Designing a minibinder against a bacterial DUF2383 domain-containing protein

The starting design is a 68-residue helical minibinder that lays its second and third helices against a mostly helical face of the target, a bacterial DUF2383 domain-containing protein. Every structure and binding outcome here is computed, with nothing measured.

Target: MIATDPTIDICNELLRGEVSAVETYTQAIEAFDDNRVDLELERIRGNHQQNVYELQKLAAELGAEPSTGSGVWGGFVQALEGAATLFGESPALRILQAGESHGISQYENALANEDVTPEFKTLIRKTLLPHLSTHLIELQQRRDRVN

Starting binder: SEGKKKMKEIIDKAQKKVKENKAKGLSPEATKKVVKEAVDEALDILENVPNEEWMEVMFLLFILVILL

Predicted structure:
């Protein structure tokens, strides 16, 4: 596999976003500090962790070194932590939902990109993107309950 | 760049208000309220910004939340 494959760059970009999601939900779970275990947020984090594994697997299959860490997403994770700590769950849920919406747009851009392989598009359609679409709905329902 | 401009206006207005509150000796709760309202406005921008501006607007939200 030639390392200049555009699919590799797109895979690693999406992987950085998913790693950021795992970190962000970890911060949200810790910050919301309720007596009930937050099974909803833990399940959503688990979905992002599964997406991380699938993208890491794809990067390895393409002969690339999988990206580690969140890269440019570091400010997003820290903004979530700060908002949750200072202002509570409602602004934090808005930030989480904005991140999910942006992630959906990134996957949709990859689906429209002619340089992305059919194999990668199938993974996006069947496994990766559906998680984020479901999360948007779940986060909106939770925002409605909190407000 | 419209979202970036609006974010910078939100930040500048919040900074000015925080300085005014501090000069008046107002409580930390007054500052927190100003920042909270700015964050709510910034989230409205973030939710409507085009994808290509999203990371810059998010970075400015980070500035607002962490540095104010």
């Amino acid at each position: 596999m030639i390392a200049t494959d555009p699919t590799i760059d797109i895979c690693n970009e999406l992987l950085r976003g998913e790693v950021s999601a795992v970190e962000t939900y970890t911060q949200a779970i810790e910050a919301f500090d309720d007596n009930r275990v937050d099974l909803e947020l833990e399940r959503i984090r688990g979905n992002h962790q599964q997406n991380v594994y699938e993208l890491q697997k794809l990067a390895a299959e393409l002969g690339a070194e999988p990206s580690t860490g969140s890269g440019v997403w570091g400010g997003f994770v820290q903004a979530l932590e700060g908002a949750a700590t200072l202002f509570g769950e409602s602004p934090a849920l808005r930030i989480l939902q904005a991140g999910e919406s942006h992630g959906i747009s990134q996957y949709e851009n990859a689906l429209a990109n002619e340089d992305v392989t059919p194999e990668f598009k199938t993974l996006i359609r069947k496994t990766l993107l559906p998680h984020l679409s479901t999360h948007l709905i779940e986060l909106q329902q939770r925002r409605d309950r909190v407000n | 760049s419209e979202g970036k401009k609006k974010m910078k206006e939100i930040i500048d207005k919040a900074q000015k208000k925080v300085k005014e509150n501090k000069a008046k000796g107002l409580s930390p709760e007054a500052t927190k309220k100003v920042v909270k309202e700015a964050v709510d406005e910034a989230l409205d921008i973030l939710e409507n910004v085009p994808n290509e501006e999203w990371m810059e607007v998010m970075f400015l939200l980070f500035i607002l939340v962490i540095l104010l």

On binder helix 2, Lys32, Val35 and Lys36 surround target Phe87, Leu43 rests on Pro91, Arg94 and Ile95, and Asp44 and Glu47 form salt bridges with Arg94. On helix 3, Trp54 sits among target Trp73, Phe76, Ala98, Gly99 and His102, while Met55, Met58, Leu61, Phe62 and Val65 continue a nonpolar stripe. All substitutions are in the binder, and each step starts from the best design so far, the baseline.

Step 1. W54F with F62A is predicted to enhance affinity. Phe54 keeps the tryptophan's target neighbours except Gly99, and Ala62 trades Gln78 for Ala79 while staying against Gly75. Smaller side chains may let the helices settle closer, though neither substitution can be credited alone. Both carry forward.

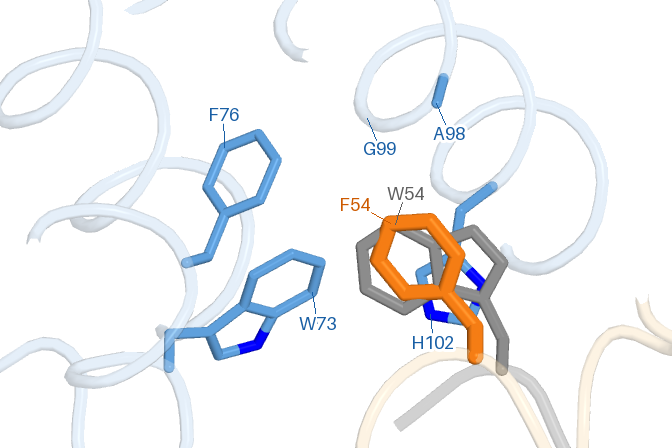
W54F beside target Trp73, Phe76, Ala98, Gly99 and His102, with the old side chain gray, the new one orange and target residues blue. The close-ups each come from a single predicted structure, whose polar contacts are dashed; the text follows the consensus of the predictions, so the two can differ.

Step 2. V65L gives a computed gain over the baseline. Valine reached only target Gly82, whereas leucine also covers Ala79, Ala83 and Phe87. Glycine and alanine leave a shallow hollow on a helix, which the longer side chain plausibly fills. Leu65 stays.

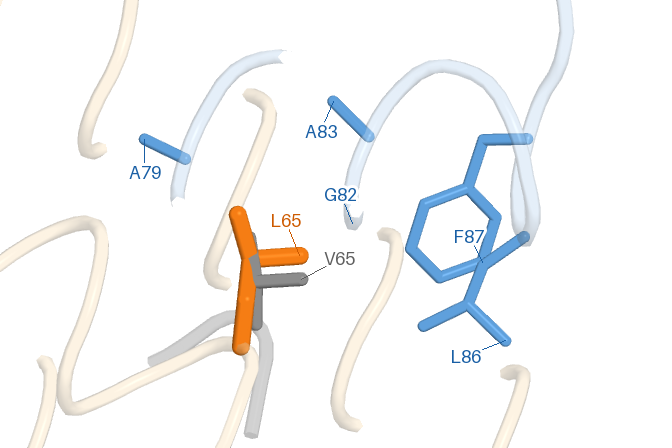
V65L with target Ala79, Gly82, Ala83, Leu86 and Phe87.

Step 3. L43R with F54M produces far looser predicted binding, and no reliable pose emerges. Arginine would bring positive charge to a greasy contact beside target Arg94, and methionine gives up the flat ring near Trp73 and Phe76. Either could be responsible.

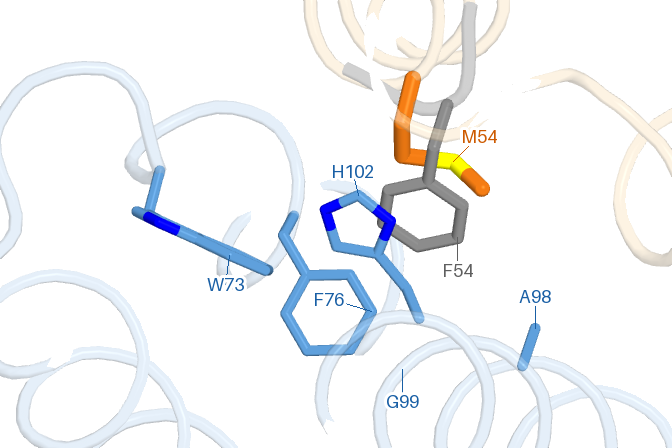
F54M overlaid on the baseline pose, with target Trp73, Phe76 and His102.

Step 4. The D40E and L61V variant is expected to bind more weakly than the baseline. Position 40 only grazes target Arg94 with either acid. Leu61 lay against Ala79 and Ile95, but the shorter valine loses Ile95 and hardly reaches Ala79, making it the likelier cause.

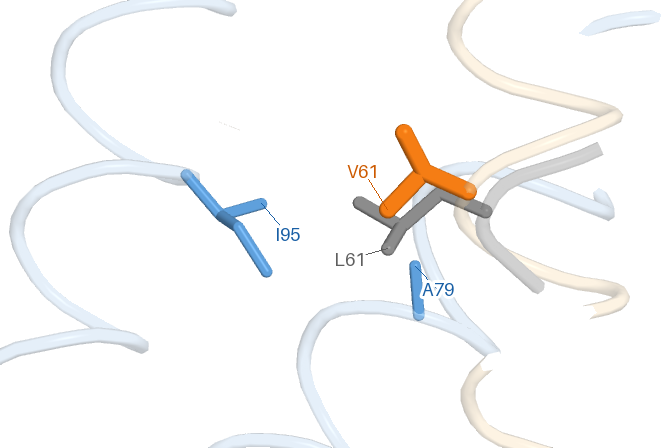
L61V with target Ala79 and Ile95.

Step 5. Introduce D44V with M55L and predicted binding improves. Val44 gives up the salt bridge to target Arg94, so that pairing looks dispensable. Leu55 keeps methionine's contacts with Val72 and Trp73. Nearby, binder Met58 picks up Ala79 and Ile95 and Ala62 picks up Gln78, while Phe54 loses Phe76. The benefit may come from this repacking, and both substitutions are kept.

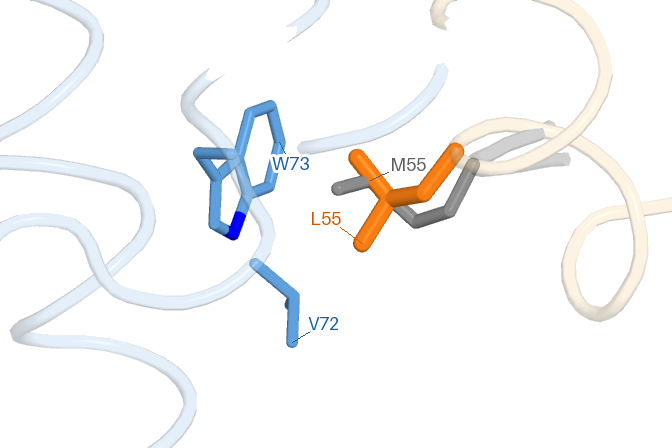
M55L with target Val72 and Trp73.

Step 6. M58F with A62V sharply reduces modelled affinity. Phe58 exchanges target Ile95 for Gly75, and Val62 exchanges Gln78 for Gly75. Binder Leu55 also loses Val72, and Leu61 loses Ala79, suggesting that the added bulk props helix 3 out of place.

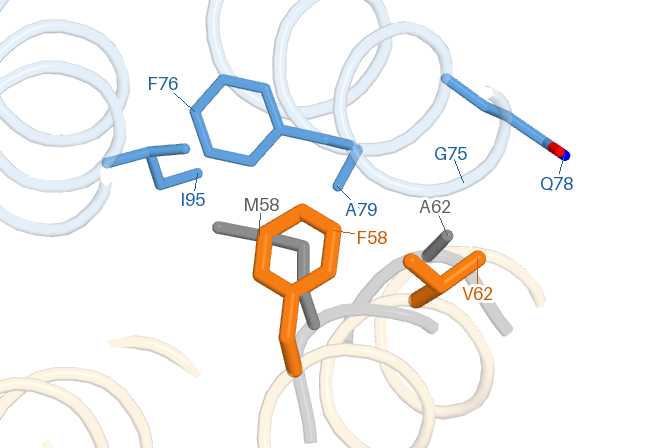
M58F and A62V with target Gly75, Phe76, Gln78, Ala79 and Ile95.

Step 7. For A62T with L65I, the computed result is a loss against the baseline. Thr62 no longer touches target Gln78, and Ile65 falls short of Phe87. Both branch right next to the backbone, which may be awkward where helices pack closely.

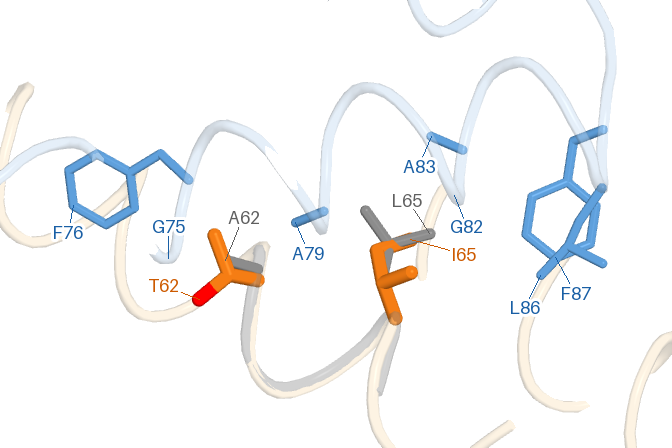
A62T and L65I with target Ala79, Gly82, Ala83 and Phe87.

Step 8. A62P with L65I produces much looser predicted binding. Pro62 touches target Gly75 and Ala79, and Ile65 retains only Gly82. Since step 7 had the same isoleucine, the steeper drop points to proline, which lacks a backbone NH and probably distorts the helix.

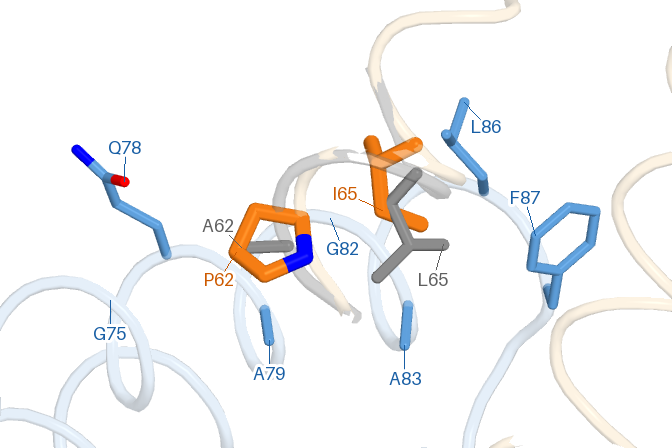
A62P and L65I with target Gly75, Gln78, Ala79, Gly82 and Phe87.

Step 9. The K36F variant is predicted to bind far more weakly than the baseline. Phenylalanine leans on target Phe87 just as lysine did. Binder Ala62 loses Gln78, while Asp40 gains a salt bridge to Arg94. These modest shifts don't explain so large a drop.

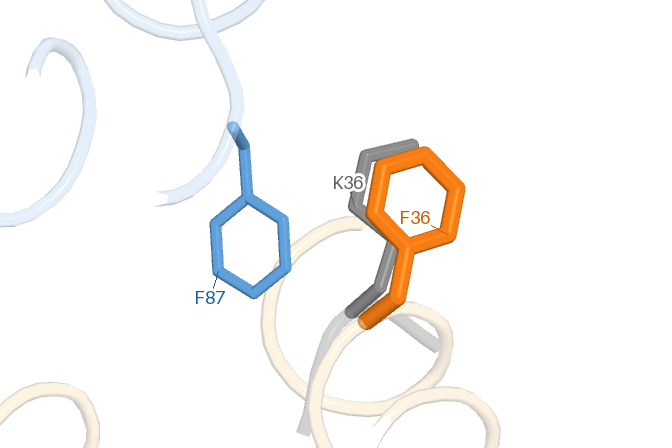
K36F with target Phe87.

Step 10. Introduce L46W with F54S and predicted binding declines steeply, leaving no trustworthy pose. Tryptophan may be too large where Leu46 met target Ala98, and serine would largely vacate the site Phe54 filled by Ala98, Gly99 and His102.

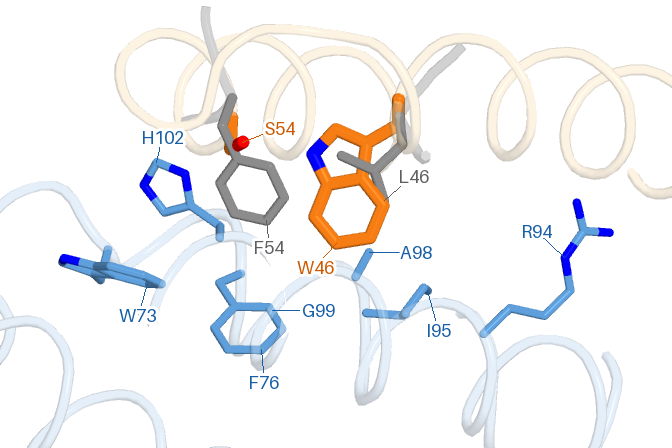
L46W and F54S overlaid on the baseline pose, with target Trp73, Phe76, Ala98 and His102.

Step 11. V44L with M58E strongly reduces computed affinity, and the complex cannot be placed with confidence. Val44 hardly touched the target, so suspicion falls on Glu58, which would bury a charge where methionine met target Phe76, Ala79 and Ile95.

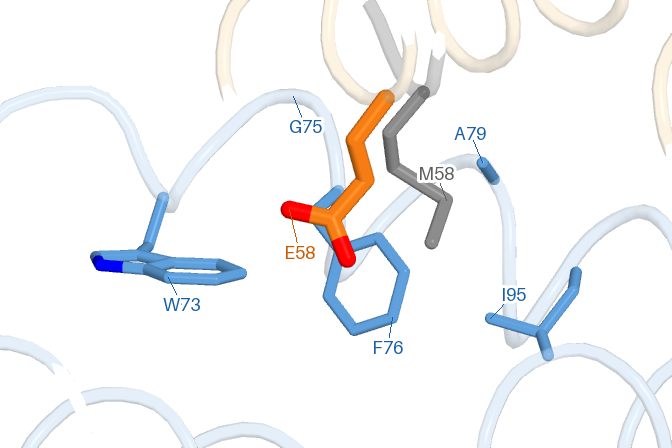
M58E with target Phe76, Ala79 and Ile95.

Step 12. L46Y with L55K comes out as a large predicted loss, with no dependable pose. Tyrosine could crowd target Ala98, while lysine brings charge to the nonpolar contact with Val72 and Trp73. The two effects can't be separated.

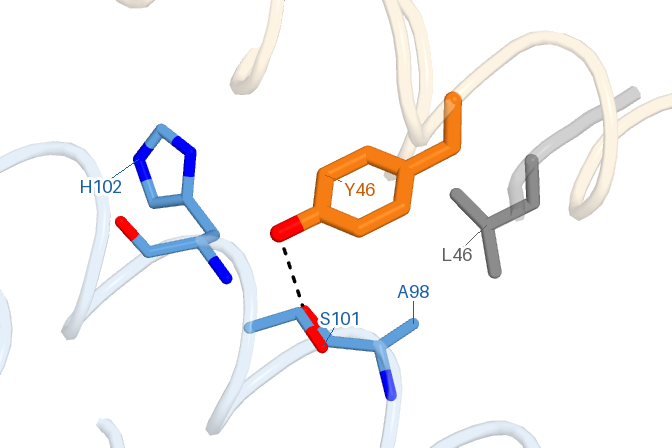
L46Y with target Ala98, Ser101 and His102.

Step 13. F54E with L65F produces far looser modelled binding and no convincing arrangement. Glutamate would put an acid into the largely nonpolar site by target Ala98 and Gly99, and a rigid ring may overfill the hollow at Gly82 that leucine occupied.

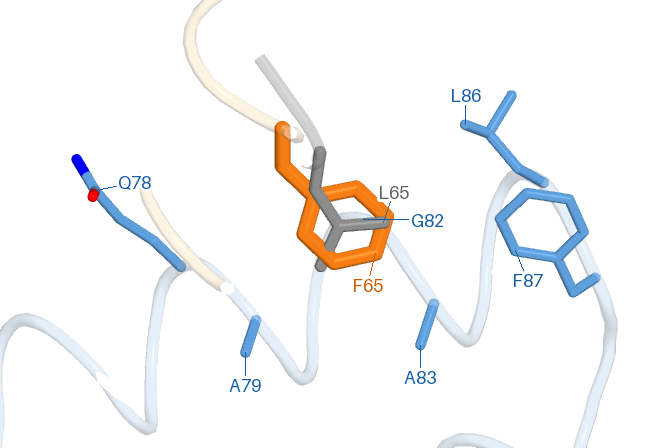
L65F with target Ala79, Gly82, Ala83 and Phe87.

Step 14. The F54H and L61Y variant is expected to bind much more weakly, again without a credible pose. Histidine keeps a ring near target His102 but is smaller and more polar, and tyrosine may not fit leucine's place between Ala79 and Ile95.

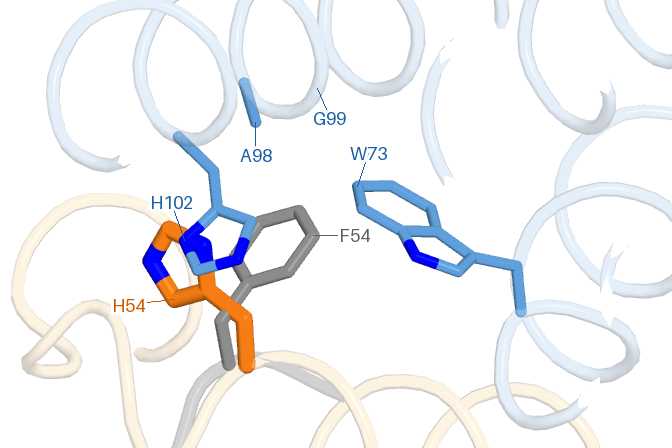
F54H overlaid on the baseline pose, with target Trp73, Ala98, Gly99 and His102.

Step 15. Introduce L43M with E47D and predicted binding falls a long way. Met43 loses target Pro91 but keeps Arg94 and Ile95, adding a backbone hydrogen bond with Arg94, and Asp47 preserves the salt bridge. The shorter acid might pull helix 2 out of position, but with other contacts both gained and lost, the size of the drop is unexplained.

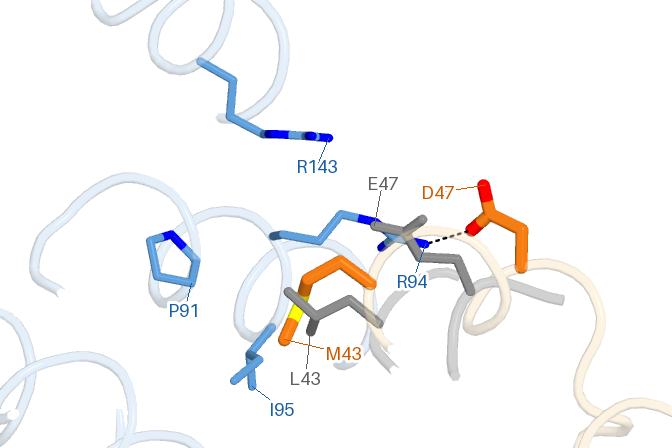
L43M and E47D with target Pro91, Arg94, Ile95 and Arg143.

Step 16. K32V reduces predicted affinity. Lysine hydrogen-bonded to the backbone of target Leu86 and lay along Phe87. Valine can't make that bond and only brushes the ring, so lysine's reach and amine probably both help.

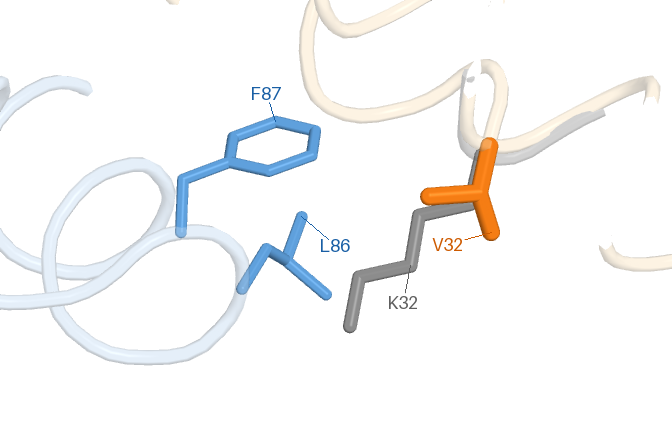
K32V with target Leu86 and Phe87.

Step 17. M58A with F59H gives a computed gain over the baseline. Ala58 keeps only target Phe76, dropping Ala79 and Ile95, and position 59 merely skims Gly75 before and after. Binder Phe54 regains Phe76, so the smaller residue may let that ring seat better, although a contribution from His59 can't be excluded. Both carry forward.

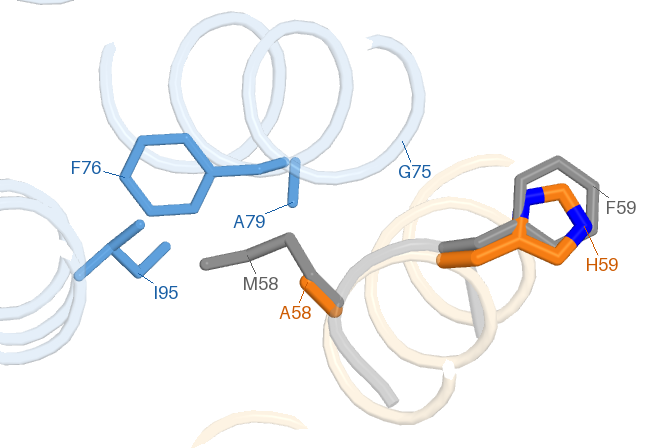
M58A and F59H with target Gly75, Phe76, Ala79 and Ile95.

Step 18. V35Y with L55I produces looser predicted binding. Tyr35 makes only glancing contact with target Phe87, where valine fitted against it. Ile55 keeps Val72 and Trp73, but binder Asn51 loses its hydrogen bond to Ser105. Either change could account for the loss.

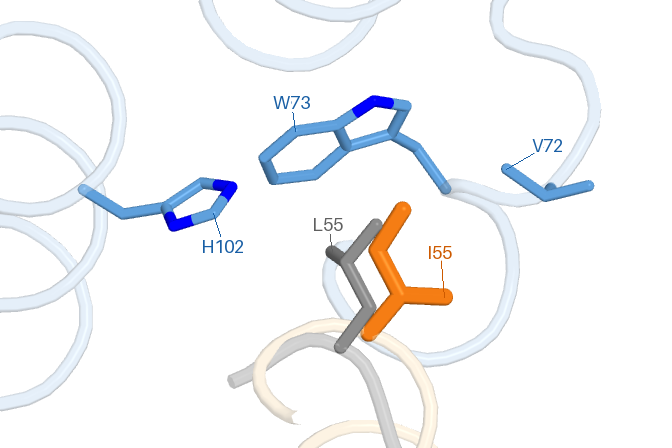
L55I with target Val72, Trp73 and His102.

The best design overall is the one from step 17, carrying D44V, W54F, M55L, M58A, F59H, F62A and V65L. It has a confidently modelled interface and is predicted to bind far better than the start.

Final binder: SEGKKKMKEIIDKAQKKVKENKAKGLSPEATKKVVKEAVDEALVILENVPNEEFLEVAHLLAILLILL

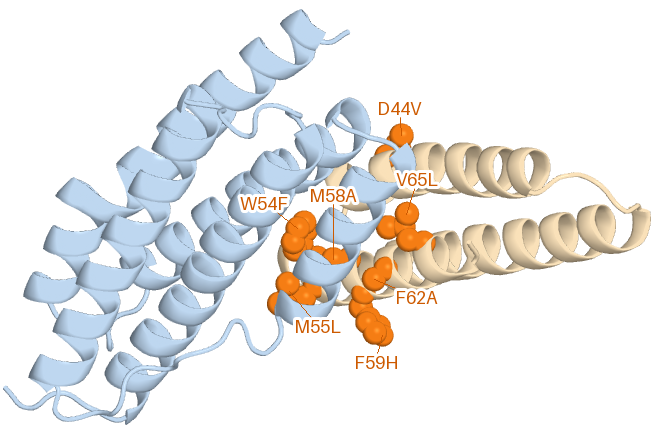
The final complex, with the target pale blue, the binder pale orange and side chains that differ from the start as orange spheres.

For this target, the predictions favor a closely fitted nonpolar stripe on binder helix 3. That means phenylalanine at 54 among target Trp73, Phe76 and His102, leucine at 55 against Val72 and Trp73, leucine at 61 reaching Ala79 and Ile95, and leucine at 65 spanning Ala79 to Phe87. Alanine is preferred at 58 and 62, where space appears tight.

On helix 2, they favor keeping Lys32, Val35 and Lys36 around target Phe87, leucines at 43 and 46 against Ile95 and Ala98 respectively, and Glu47 paired with Arg94. A second acid at 44 appears unnecessary.

They argue against charged or polar residues in the stripe, proline or beta-branched residues at 62, and new aromatics at 35, 36, 46, 58, 61 or 65. Most of these preferences come from paired substitutions, so the firmest are the ones tested alone: Leu65, Lys32 and Lys36.